# Edits to a minibinder against a Coemansia nuclease A inhibitor-like protein

The target is a nuclease A inhibitor-like protein from Coemansia.

Target sequence: MDYFEALKTSQEQSPPPAAHSPLPLPAMHNVEETINYIKHTCSDLYFTSDSDEPVQIYQLSNPGLQALEASISKLSLPSAHDFAVFVAGEADNMEDFVAEKKPVAGFFERLCNQQVTEQQKQLAESLKRAFDVLTEEPGTDSACYRIGVLPNIEVYVVMLIDGQVVGIKTVSVET

Starting minibinder: SFSSEEIAFAEYMLSQIAQETDDIEILKLILRMLENLLSQPGLSERARRRLERLAAYVRRKIAEEEAQ

Structure prediction before any mutation:
Amino acid sequence: MDYFEALKTSQEQSPPPAAHSPLPLPAMHNVEETINYIKHTCSDLYFTSDSDEPVQIYQLSNPGLQALEASISKLSLPSAHDFAVFVAGEADNMEDFVAEKKPVAGFFERLCNQQVTEQQKQLAESLKRAFDVLTEEPGTDSACYRIGVLPNIEVYVVMLIDGQVVGIKTVSVET
Amino acid sequence: SFSSEEIAFAEYMLSQIAQETDDIEILKLILRMLENLLSQPGLSERARRRLERLAAYVRRKIAEEEAQ
Repeated sequence: MDYFEALKTSQEQSPPPAAHSPLPLPAMHNVEETINYIKHTCSDLYFTSDSDEPVQIYQLSNPGLQALEASISKLSLPSAHDFAVFVAGEADNMEDFVAEKKPVAGFFERLCNQQVTEQQKQLAESLKRAFDVLTEEPGTDSACYRIGVLPNIEVYVVMLIDGQVVGIKTVSVET
Repeated sequence: SFSSEEIAFAEYMLSQIAQETDDIEILKLILRMLENLLSQPGLSERARRRLERLAAYVRRKIAEEEAQ
């Protein structure tokens, strides 16, 4: 069931716990459960910079890597430059091009502190907790990538789980 | 079929695994996966070159392991 879609459209489609309590962490032992949880937490989240931009699910599937899943426990997320090439192509010779890789903690501190309603703050804190819990496991990784041409920086906050990239994407407008 | 981002990410990960393993069966599986990616429609010239370079590397590593 897509628990997260219910929160976007109606509270009655998903029987959440109390409206102001943290969302329960499901047993996130695989990528599908992680995606569903993240979709739920993104349903009413915005990232505020010089613009309010939606926080959206982001995923890179592993095309055919499933046969290697058991041997991928030592993989790590790429450098800022390599990730920039994945999402933007060879744009690294542009004067205003930004390619940065940062720990996720700073993004979540900002995201959680800027939410207006208690429900939105709980969603942001639930998303942060999912990252904290899931990346404590061996064979995982996380990063916040800032990629693009000023003033429009794409922000990817992602985990590497079972050889797949799962997380969120938003935009930081920096004028 | 897969997006350009997904193909680039797959190439990155297969490269990491191919560099870290000497298991010939894993290397052969990686080569088959690279050949499948190379067969994708709409593959950009840049993506094709990267995949071909990695496939060549993997073939050399397989040959070296078989010689030992």

Every structure and outcome described here is computed, and none comes from measurement.

## Step 1: M13Y and L29I

Together, M13Y and L29I are computed to be unfavorable against the starting design, which remains the reference. Met13, in the binder's first helix, rests against target Leu65, Leu75 and Gly163. Tyrosine keeps the leucines but trades Gly163 for Leu160 and Val165, while binder Tyr12 loses its hydrogen bond to the backbone of target Ser76. In the second helix, Ile29 keeps target Leu68 but gives up Ala67. The bulky ring may disturb the first helix's fit, although either edit could be responsible.

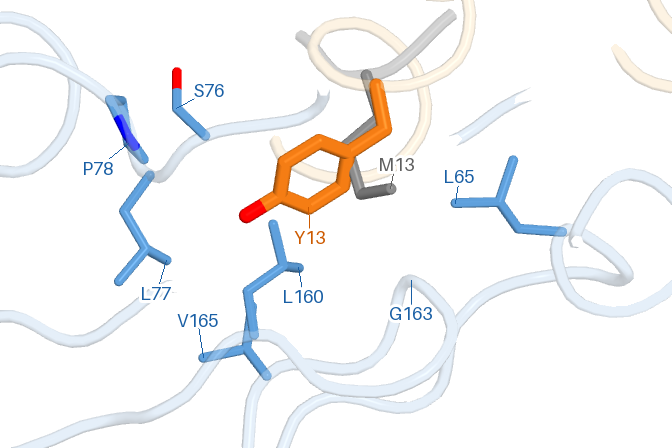
M13Y near target Leu65, Leu160, Gly163 and Val165, with the old side chain gray, the new one orange and target residues blue. Throughout, dashed lines are the polar contacts of just the one model drawn; only those that persist from model to model count as bonds in the text.

## Step 2: M13R and L29A

With M13R and L29A, computed binding goes down, and neither edit is kept. Arg13 forms a salt bridge with target Glu69 and a hydrogen bond to the Gly163 backbone, but also lies against the target's nonpolar Leu65, Ile72 and Leu75. Binder Ala29 only grazes target Leu68. A charge in greasy surroundings, the lost leucine packing or both may outweigh the new polar bonds.

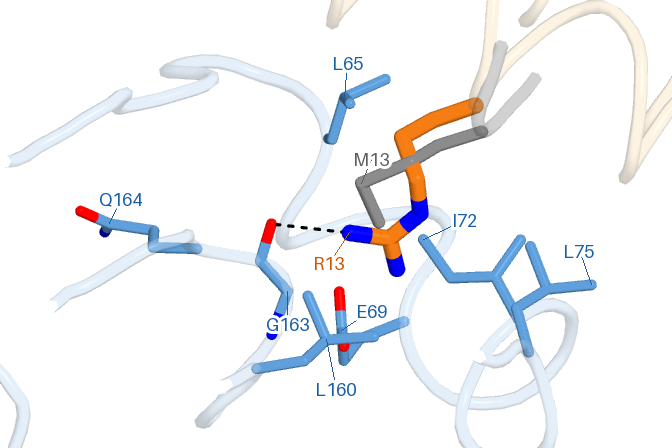
M13R among target Leu65, Glu69, Ile72, Leu75 and Gly163.

## Step 3: Y12W

Y12W is expected to enhance affinity, and this variant becomes the reference. Binder Tyr12 lies against target Pro78 and Phe86 and bonds to the Ser76 backbone. Tryptophan gives up that bond, keeps the packing, and both touches and hydrogen-bonds to target Asp82. The indole plausibly suits this site by offering a broad nonpolar face together with an NH donor for the nearby acid. Elsewhere, binder Glu5 gains a hydrogen bond to target Tyr58, and Met13 reaches target Ile72.

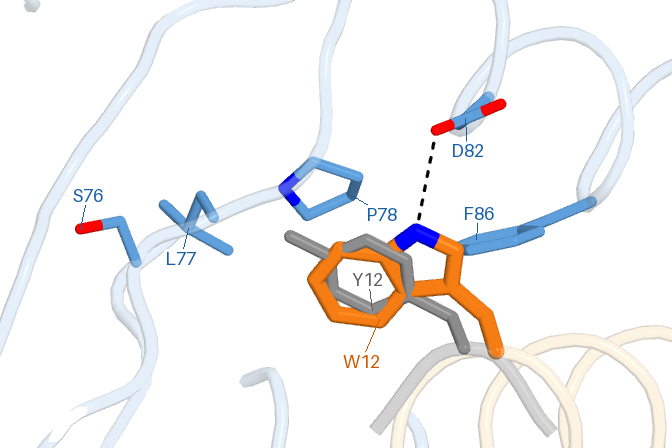
Y12W beside target Ser76, Pro78, Asp82 and Phe86.

## Step 4: F2Y and F9I

The variant carrying F2Y and F9I is less likely to bind, by the model, and is set aside. Binder Tyr2 meets target Pro63 just as phenylalanine does. The larger change is in the first helix, where Phe9 spans target Leu60, Asn62, Phe86, Gly163 and Val165, whereas isoleucine reaches only Leu60 and Phe86. Binder Trp12 also loses its packing against target Asp82. Underfilling the site at position 9 is the likelier cause, though it is not tested alone.

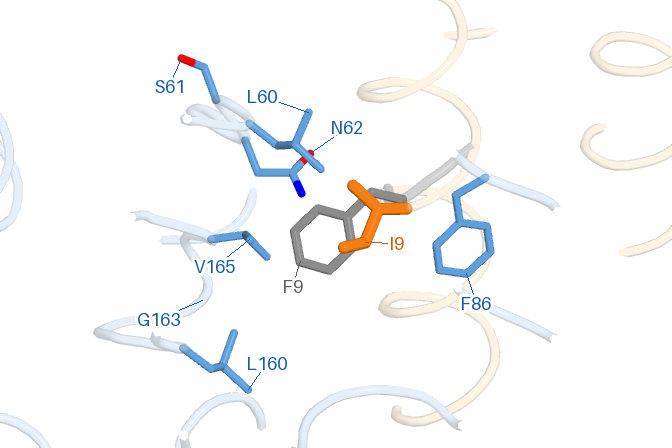
F9I with target Leu60, Asn62, Phe86, Gly163 and Val165.

## Step 5: W12L and M13H

W12L with M13H is computed to be strongly unfavorable, so the reference stands. The model cannot place this binder reliably, leaving no new contacts to interpret. Leucine lacks the ring and the donor that Trp12 presents to target Pro78, Asp82 and Phe86, and histidine is more rigid and polar than methionine. Either change could contribute.

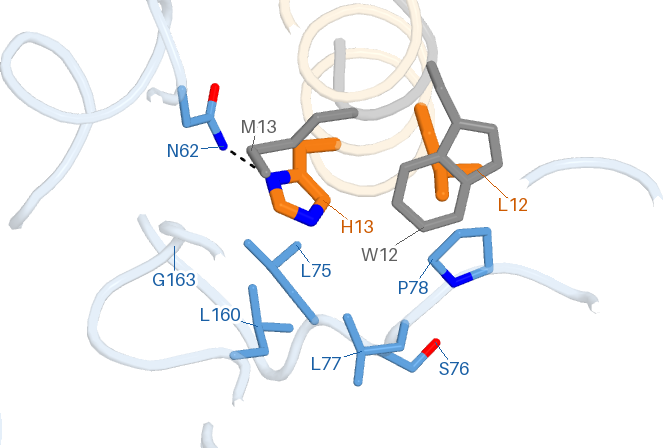
W12L and M13H near target Asn62, Leu75, Pro78 and Gly163.

## Step 6: M13R

When M13R is made alone, computed binding goes down sharply, and the edit is dropped. In the reference, Met13 touches target Asn62, Ile72, Leu75 and Gly163. Arginine retains Leu75 and Gly163 and again bonds to the latter's backbone, but it has no salt bridge here, and binder Ile17 loses target Leu75. A backbone bond probably cannot repay the cost of drawing a long, charged side chain out of water.

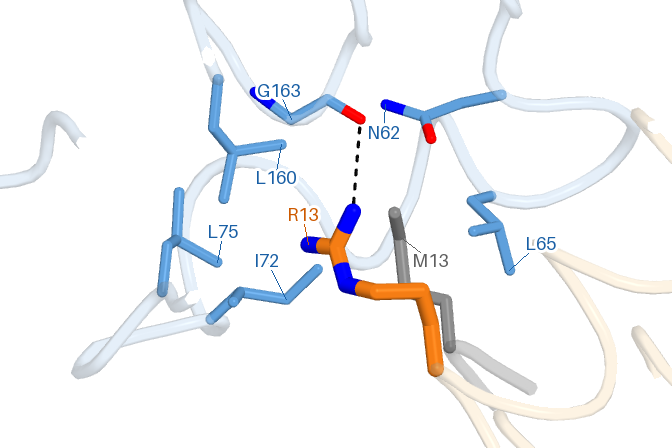
M13R beside target Asn62, Ile72, Leu75 and Gly163.

## Step 7: E6Q and M13Q

The pair E6Q and M13Q is computed to be favorable, and both edits join Y12W in the reference. Binder Gln13 lies against target Leu65 and Leu75 and hydrogen-bonds to Asn62 and the Gly163 backbone. Glutamine is close to methionine in size, and its amide can satisfy polar partners without burying a charge.

At binder position 6, glutamate's bond to the backbone of target Ser61 disappears, and glutamine only brushes Leu60, Ser61 and Pro63. The contacts therefore point toward position 13, but neither edit is isolated, and removing the charge at position 6 may also matter.

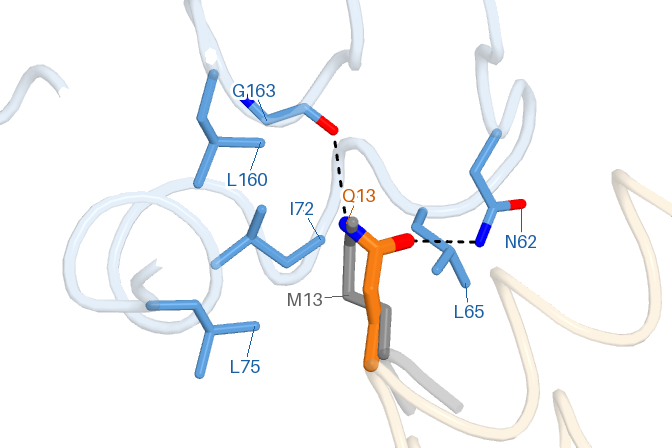
M13Q among target Asn62, Leu65, Leu75 and Gly163.

## Step 8: Q16V

Q16V leaves computed binding essentially unchanged and is not carried forward. Both side chains at this first-helix position lean on target Leu75. That contact seems to need only some aliphatic surface, which either residue supplies.

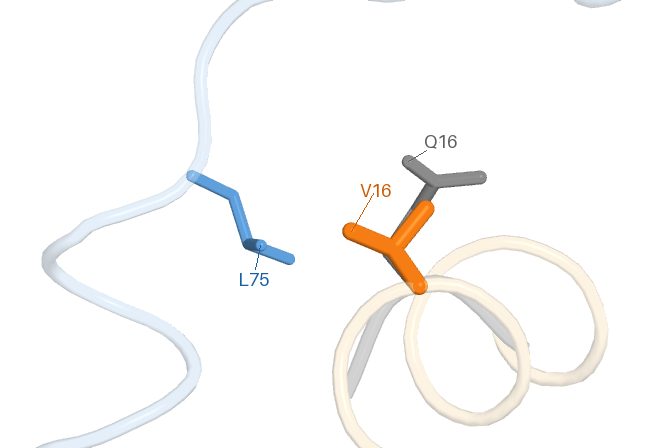
Q16V next to target Leu75.

## Step 9: E20Q and Y57F

E20Q and Y57F together are computed to be neutral, and the reference is retained. Neither binder Glu20 nor Tyr57, in the third helix, has a lasting contact with the target. Gln20 just reaches target Leu75 and Phe57 stays unengaged, so the lost charge and hydroxyl appear peripheral to the interface.

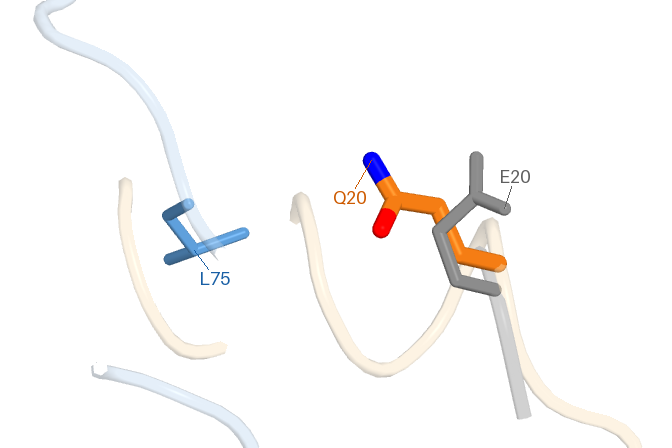
E20Q near target Leu75.

## Step 10: R46A

By the model, the R46A variant is about as likely to bind as the reference, which keeps its arginine. From the binder's third helix, Arg46 bonds to the backbone of target Gly89, lies along Glu90 and forms a salt bridge with Asp92. Alanine loses all of this, while binder Glu5 gains packing against target Tyr58. Water may compete so well for these polar groups that pairing them brings little net benefit.

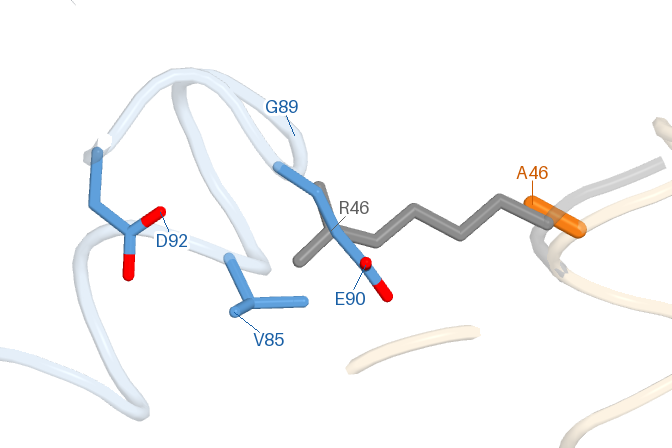
R46A with target Gly89, Glu90 and Asp92.

## Step 11: F9M and W12V

Combining F9M with W12V is expected to reduce affinity greatly, and both are discarded. No dependable bound arrangement emerges. In the reference, binder Phe9 and Trp12 share target Phe86 and between them cover a surface that includes Leu60, Pro78 and Val165. A flexible methionine and a short valine probably cannot replace those rings, although their separate costs are unknown.

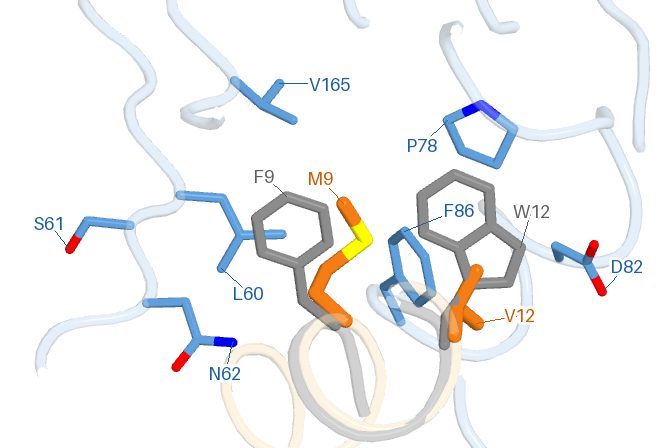
F9M and W12V laid onto the earlier design's pose, near target Leu60, Pro78, Asp82, Phe86 and Val165.

## Step 12: W12G

Computed binding goes down steeply with W12G, so tryptophan stays. The model again fails to settle on a placement. Glycine removes the side chain that engages target Pro78, Asp82 and Phe86, and it also tends to destabilize helices. This single edit shows that position 12 matters to the prediction, without separating lost contacts from a loosened helix.

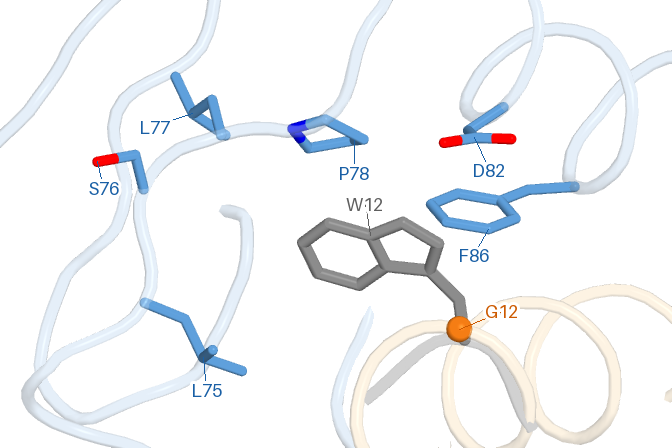
W12G superimposed on the earlier design's pose, with target Pro78, Asp82 and Phe86.

## Step 13: R46N

R46N is expected to have little effect on affinity and is not adopted. Asparagine still touches target Glu90 but lacks arginine's bonds to Gly89 and Asp92. As with alanine, the result suggests that these polar interactions are dispensable.

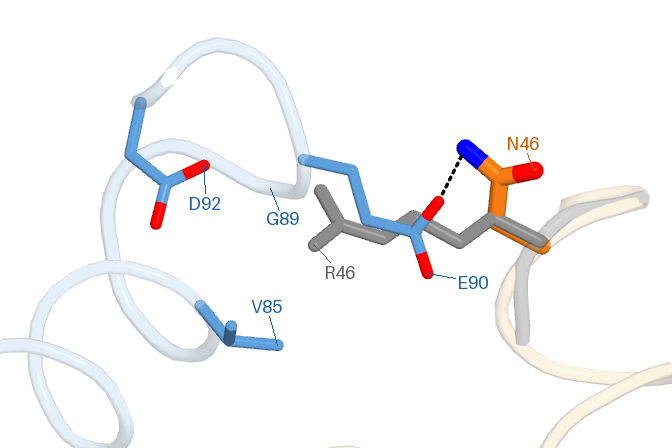
R46N beside target Gly89, Glu90 and Asp92.

## Step 14: F2Q and I26V

With F2Q and I26V, computed binding holds level and the reference is unchanged. In the binder's N-terminal loop, Gln2 exchanges packing against target Pro63 for a hydrogen bond to Asn62. That target residue also gains contacts with binder Ala10 and the Gln6 backbone, while binder Phe9 loses its hold on target Ser61 and Asn62. These shifts may cancel. Binder position 26 only skims target Leu68 with either side chain.

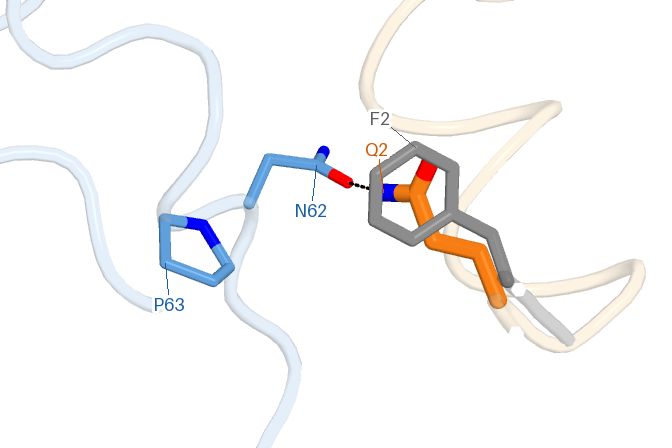
F2Q next to target Asn62 and Pro63.

## Step 15: L29E and I30V

L29E with I30V is computed to be neither favorable nor unfavorable, and the pair is not kept. Binder Glu29 preserves leucine's contacts with target Ala67 and Leu68, presumably through its methylene groups. Val30 sits more firmly against target Leu68 than isoleucine does, while binder Met33 loses that contact. The second helix seems to redistribute its packing at no net cost.

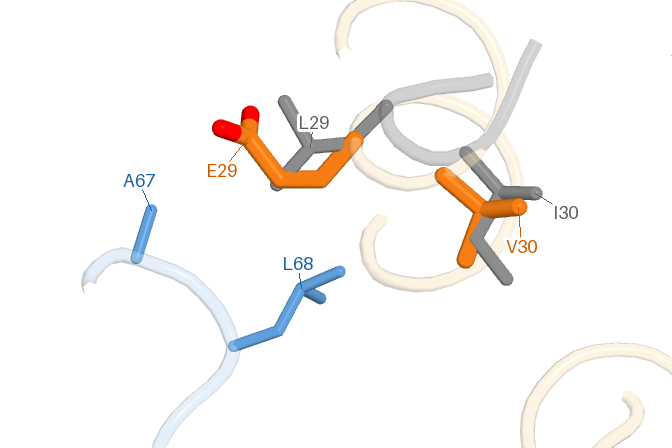
L29E and I30V facing target Ala67 and Leu68.

## Step 16: I30F

I30F makes the design less likely to bind, by the model, and is rejected. Binder Ile30 has only a glancing contact with target Leu68, whereas phenylalanine packs against it. The contacts do not explain the decline, though the larger ring might fit poorly between the binder's own helices.

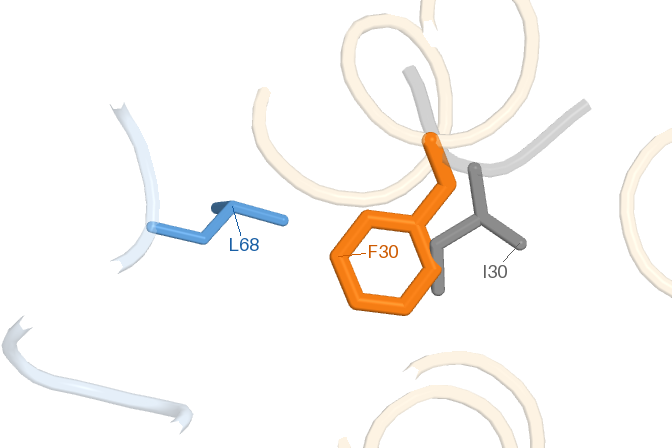
I30F beside target Leu68.

## Step 17: A10D

A10D is computed to be highly unfavorable, and alanine is retained. Binder Ala10 lightly touches target Leu65. Aspartate instead presses against target Asn62, while binder Phe9 loses target Ser61 and Asn62, and binder Phe2 loses target Pro63. A larger, charged side chain probably fits badly here and displaces its neighbors from this target loop.

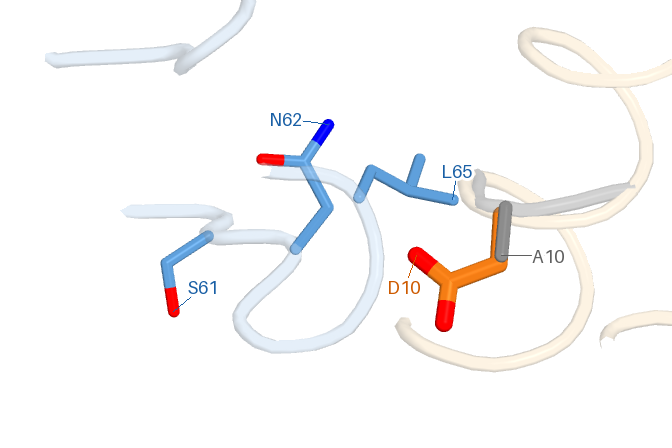
A10D near target Ser61, Asn62 and Leu65.

## The resulting design

The best design overall is the reference from step 7, which carries E6Q, Y12W and M13Q and is predicted to bind better than the starting design.

Final sequence: SFSSEQIAFAEWQLSQIAQETDDIEILKLILRMLENLLSQPGLSERARRRLERLAAYVRRKIAEEEAQ

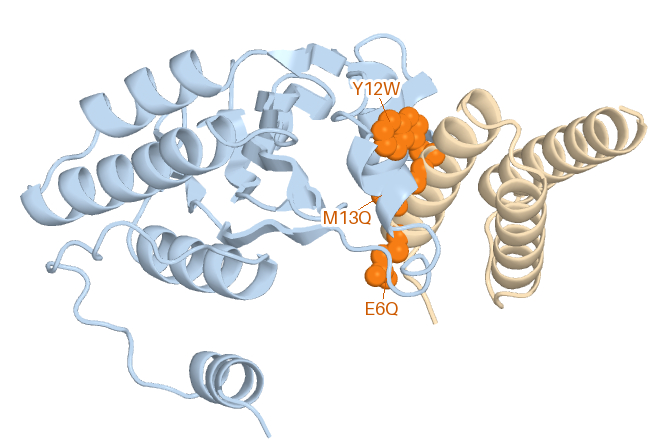
The final complex, with the target pale blue, the binder pale orange and the side chains changed by E6Q, Y12W and M13Q as orange spheres.

## What the target wants from a binder

The predictions favor an interface carried by the binder's first helix. Phenylalanine at position 9 covers target Leu60, Phe86 and Val165, and tryptophan at 12 covers target Pro78 and Phe86 while bonding to Asp82. At 13, they favor a neutral, flexible side chain of moderate size, particularly glutamine, which bonds to target Asn62 and Gly163 and is tested only alongside Gln6.

Binder Ile17, Leu29 and Met33 add nonpolar packing around target Leu68. Positions 16 and 46 tolerate the edits tried, as do 20, 26 and 57 within their pairs, and the salt bridge from Arg46 appears optional.

The predictions disfavor glycine at binder position 12, arginine at 13, aspartate at 10 and phenylalanine at 30. Paired edits also caution against aliphatic replacements for the rings at 9 and 12, and against placing a ring at 13.